Engineer: The target is tRNA-specific adenosine deaminase from Pseudomonadota.

Target sequence: MEENSYMRRALELASQGEKEGEVPVGAVVVLNGEIIGEGYNCPISTSDPTAHAEIVAMRDASTKLANYRLTDADLYVTLEPCPMCAGAIVHARIRRVVYGASDPKGGAAGSVFDLLPSDDRFNHKVEVTGGVLADECGHQLSQFFRRRRMEKKT

Starting minibinder: QKRMSQKEATELDDLTRYFLLLKDQGKLSKKEMEEIEEDIEEYRKEFSEDPDLKELYREFMEVKNQ

Analyst: All structures and changes in binding discussed here are computed predictions, unconfirmed by measurement.

Engineer: What does changing arginine 17 to methionine do in the binder's first helix?

Analyst: The modelled interface improves, making this the working design. Arginine forms a salt bridge with target Asp103 but sits near the positive Lys105. Methionine still packs against target Lys105 and Phe145 and adds Leu79 and Pro104. Nonpolar contact and less repulsion probably outweigh the lost bridge.

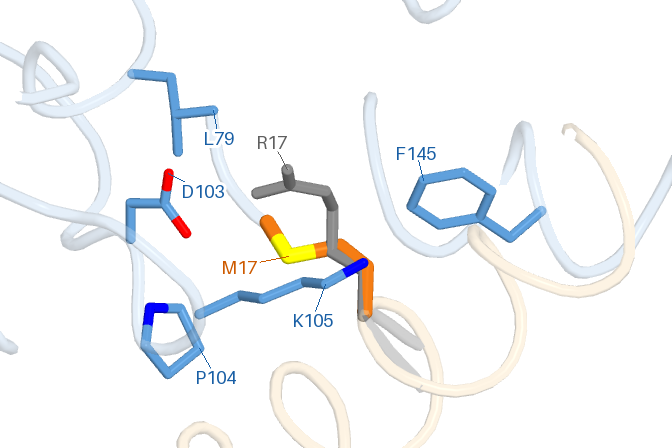
Arginine 17 (old side chain, gray) to methionine (new, orange), with target residues in blue, including Asp103, Lys105 and Phe145. In every panel, a dashed line is a polar contact in that particular model; the text follows the consensus of the predictions, so the two can differ.

Engineer: And leucine 15 to aspartate with isoleucine 36 to tyrosine?

Analyst: That mutant ranks far lower. Leucine rests against target Arg149, which isoleucine grazes from the second helix. No reliable placement emerges for the mutant, so contacts cannot explain the drop or single out either replacement.

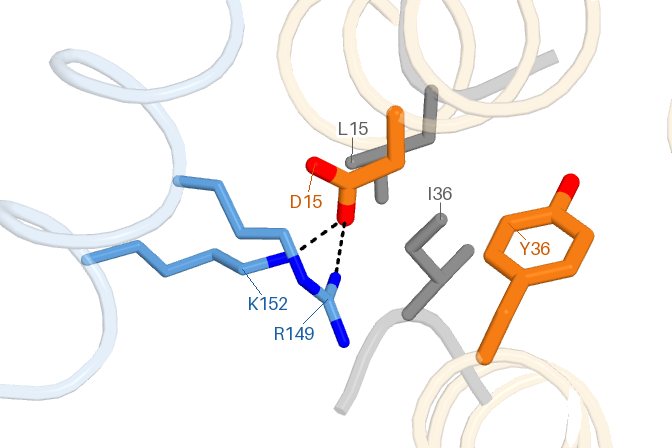
Leucine 15 to aspartate and isoleucine 36 to tyrosine, with target Arg149 and Lys152.

Engineer: What about glutamate 59 to aspartate, in the third helix?

Analyst: The predicted effect is neutral, so glutamate stays. Neither side chain keeps a contact with the target.

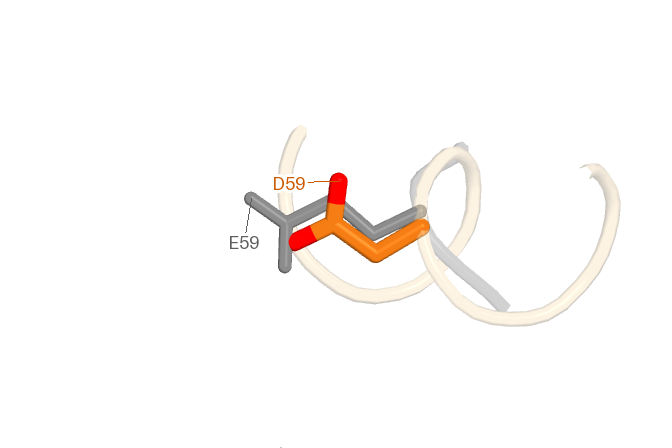
Glutamate 59 to aspartate, with no target residue near enough to draw.

Engineer: Glutamate 11 to aspartate, together with glutamine 25 to methionine?

Analyst: The pair is expected to hurt. Aspartate keeps the salt bridge to target Lys152 but leaves Arg148. Methionine touches target Gly138 but cannot reproduce glutamine's hydrogen bond to its backbone. Either loss could matter.

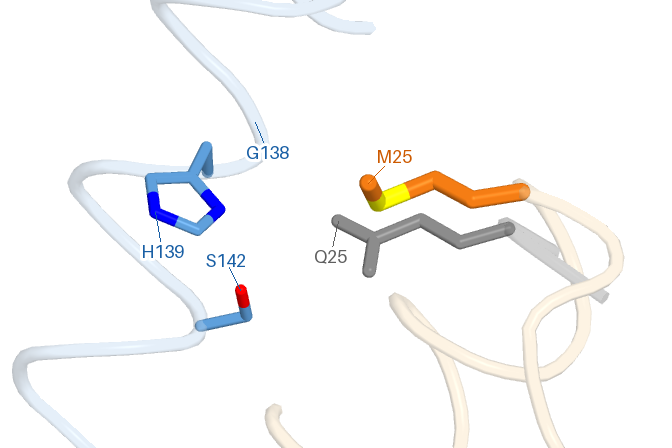
Glutamine 25 to methionine, with target Gly138, His139 and Ser142.

Engineer: How does aspartate 24 to leucine fare?

Analyst: It is far inferior by the score. Aspartate lies near the target's Pro104 loop without a lasting contact in the working design. The mutant cannot be placed with confidence, leaving the cause unclear.

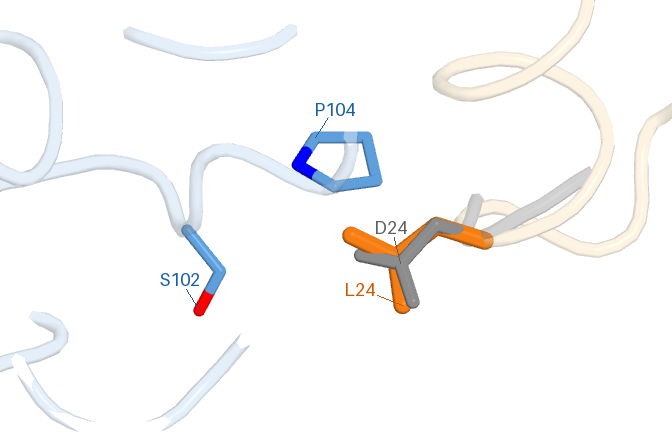
Aspartate 24 to leucine, with target Ser102 and Pro104.

Engineer: And aspartate 24 to glutamine with lysine 54 to glutamine?

Analyst: This mutant ranks higher, and both replacements carry forward. Binder Gln24, longer than aspartate and uncharged, settles against target Pro104, while position 54 stays off the interface. The new contact may help, but the two replacements are not separated.

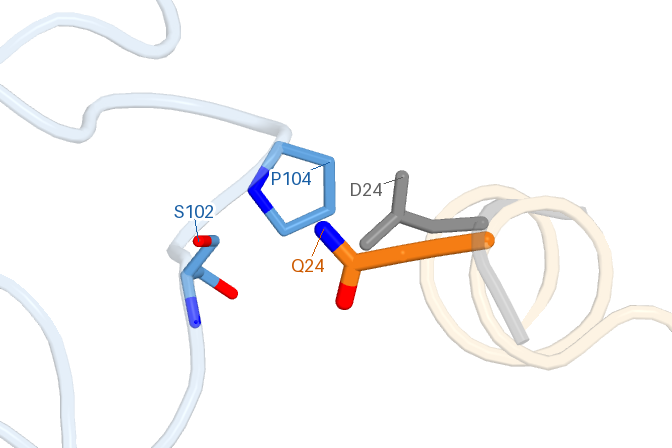
Aspartate 24 to glutamine, with target Ser102 and Pro104.

Engineer: What comes of leucine 21 to phenylalanine?

Analyst: The modelled interface deteriorates sharply. Leucine nestles among target Pro104, Leu141 and Phe145. The ring keeps those partners and reaches Leu79, but binder Met17 loses touch with target Leu79 and Pro104, suggesting that the extra bulk crowds its neighbour.

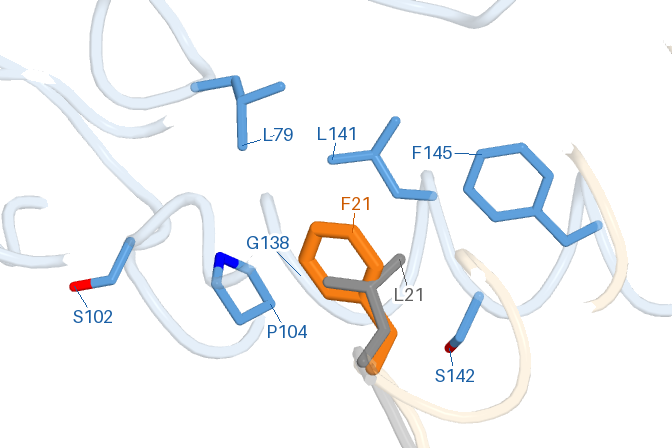
Leucine 21 to phenylalanine, with target Leu79, Pro104, Leu141 and Phe145.

Engineer: What about aspartate 14 to glutamate?

Analyst: The ranking is essentially unchanged, so the working design keeps aspartate. Both acids lie against target Phe145 and pair with Arg148.

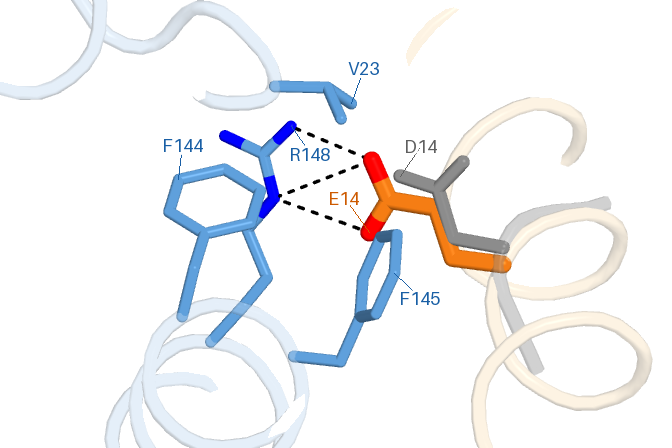
Aspartate 14 to glutamate, with target Phe145 and Arg148.

Engineer: And aspartate 14 to glutamate with aspartate 52 to asparagine?

Analyst: The predicted effect is positive, and both join the working design. Binder Glu14 now bridges to target Lys152 as well as Arg148. Binder Tyr18 gains a hydrogen bond to target Arg146, and binder Gln24 one to the target's Ser102 backbone. Since glutamate alone is neutral, asparagine or the combination seems responsible, though position 52 has no lasting contact to explain how.

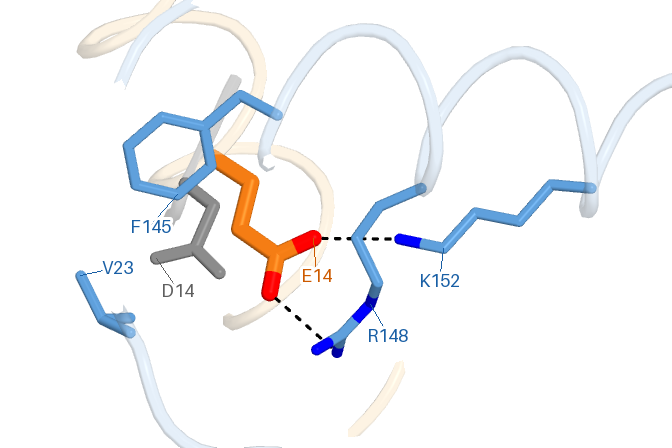
Aspartate 14 to glutamate, with target Phe145, Arg148 and Lys152.

Engineer: Glutamate 38 to alanine, in the second helix?

Analyst: It ranks lower. Neither residue engages the target consistently. Binder Gln24 loses its contacts with target Ser102, but how that follows from this replacement is unclear.

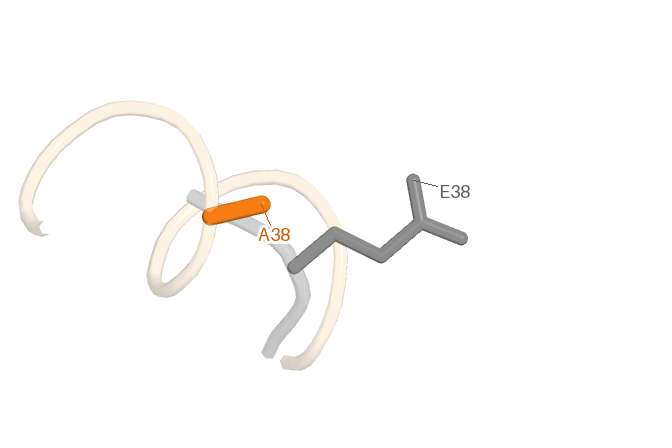
Glutamate 38 to alanine, with no target residue near enough to draw.

Engineer: How about tyrosine 18 to asparagine with glutamine 25 to isoleucine?

Analyst: The predicted effect is strongly negative. Tyrosine spans Ser142, Phe145, Arg146 and Arg149 on the target helix. Asparagine makes hydrogen bonds there but no longer covers Phe145. Isoleucine touches target Asp135 and His139, giving up glutamine's hydrogen bonds to Gly138 and Ser142. Losing the ring, those bonds or both may account for the drop.

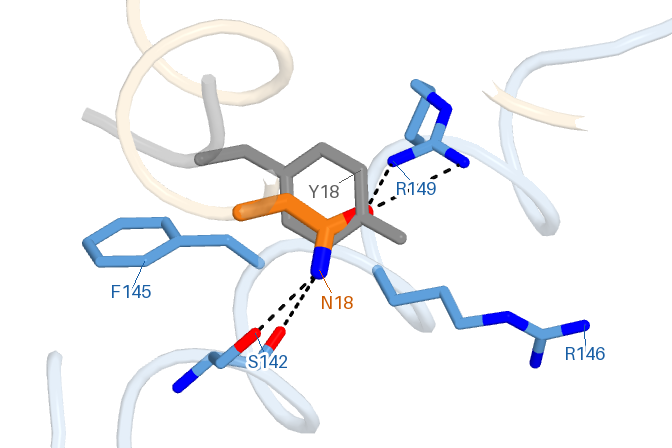
Tyrosine 18 to asparagine, with target Ser142, Phe145, Arg146 and Arg149.

Engineer: Glutamate 11 to aspartate with glutamate 55 to arginine?

Analyst: This pair is expected to help, and both are kept. Aspartate adds a salt bridge to target Lys152, which Glu11 only touches in the preceding design. Position 55, previously unengaged, now reaches from the third helix to donate hydrogen bonds to the backbone of target Pro104 and Lys105. The aspartate also appears in a lower-ranked mutant, so arginine is a plausible contributor, though it is not isolated.

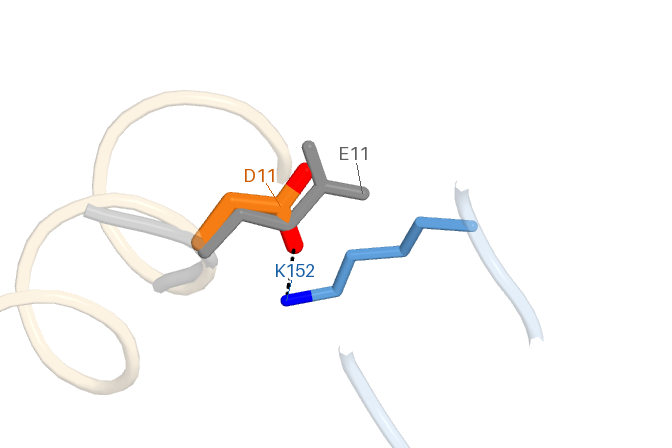
Glutamate 11 to aspartate, with target Lys152.

Engineer: What happens with glutamate 14 to tryptophan and methionine 17 to tryptophan?

Analyst: The mutant ranks much lower. Both rings find nonpolar partners, including target Leu79 and Leu141, but glutamate's bridges to Arg148 and Lys152 disappear and the binder shifts. Its Tyr18 stops packing against target Arg149, and its Leu21 leaves target Leu141. The rings may be too large for the original fit.

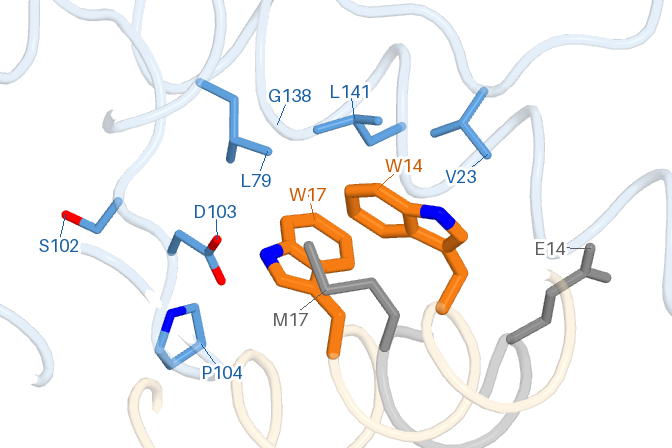
Glutamate 14 and methionine 17 to tryptophan, with target Val23, Leu79, Pro104 and Leu141.

Engineer: And aspartate 13 to valine with aspartate 39 to glutamine?

Analyst: The modelled interface deteriorates. Valine merely brushes target Lys105, where aspartate forms a salt bridge. Glutamine trades bridges to target Arg149 and Lys153 for a hydrogen bond to Arg149. Binder Arg55 also loses its bonds to the loop. This positive surface probably prefers the acids, though their separate shares are unknown.

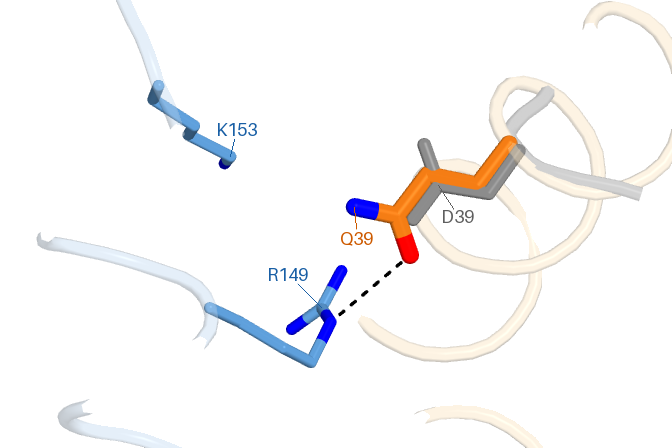
Aspartate 39 to glutamine, with target Arg149 and Lys153.

Engineer: Leucine 15 to tryptophan with leucine 21 to alanine?

Analyst: That is expected to hurt greatly. Binder Leu15 only skims target Arg149, whereas Leu21 contacts target Pro104, Leu141, Ser142 and Phe145. Alanine might leave a gap there, but without a dependable model of the complex, neither replacement can be singled out.

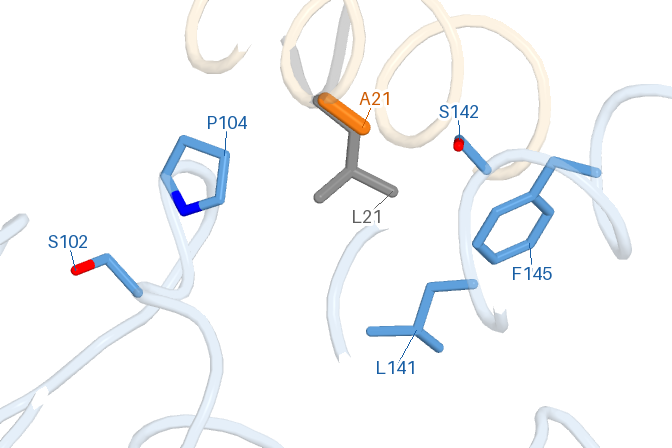
Leucine 21 to alanine, overlaid on the working design's pose, with target Pro104, Leu141 and Phe145.

Engineer: What about methionine 17 to tryptophan with leucine 21 to phenylalanine?

Analyst: By the score, it is greatly inferior. Both rings contact target Leu79 and Phe145, as methionine does, but binder Thr16 leaves target Lys105 and binder Arg55 loses its hydrogen bonds to the loop. Crowding is plausible, consistent with the drop for phenylalanine alone.

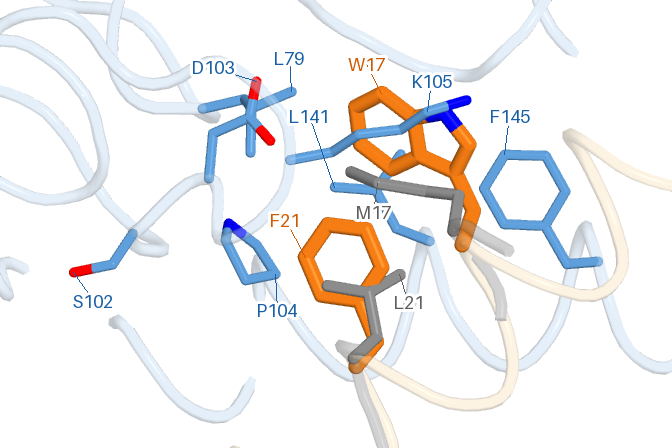
Methionine 17 to tryptophan and leucine 21 to phenylalanine, with target Leu79, Pro104, Lys105 and Phe145.

Engineer: Which design ranks highest overall?

Analyst: The working design carrying Asp11, Glu14, Met17, Gln24, Asn52, Gln54 and Arg55. It ranks far above the start, and its interface is predicted with confidence.

Final sequence: QKRMSQKEATDLDELTMYFLLLKQQGKLSKKEMEEIEEDIEEYRKEFSEDPNLQRLYREFMEVKNQ

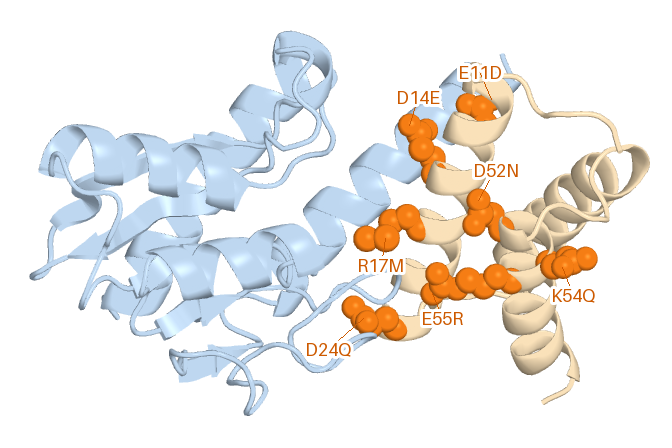
The final complex, with the target pale blue, the binder pale orange and side chains that differ from the start as orange spheres.

Engineer: What does this target want from a binder?

Analyst: The predictions favor a first helix with medium-sized nonpolar side chains, Met17 and Leu21, against the target patch of Leu79, Pro104, Leu141 and Phe145. Beside them, binder Tyr18 lies along the target helix and Leu20 against the loop.

Around that core, they favor acids at binder positions 11, 13, 14 and 39, facing target Lys105, Arg148, Arg149, Lys152 and Lys153. Binder Gln24, Gln25 and Arg55 supply hydrogen bonds to the target backbone. Much of this evidence comes from paired replacements.

The predictions argue against phenylalanine at 21, leucine at 24 and alanine at 38. Less directly, they disfavor tryptophan at 14 or 17, replacing Leu15 with aspartate or tryptophan, shrinking Tyr18 or Leu21, making position 25 nonpolar, and removing the acids at 13 and 39.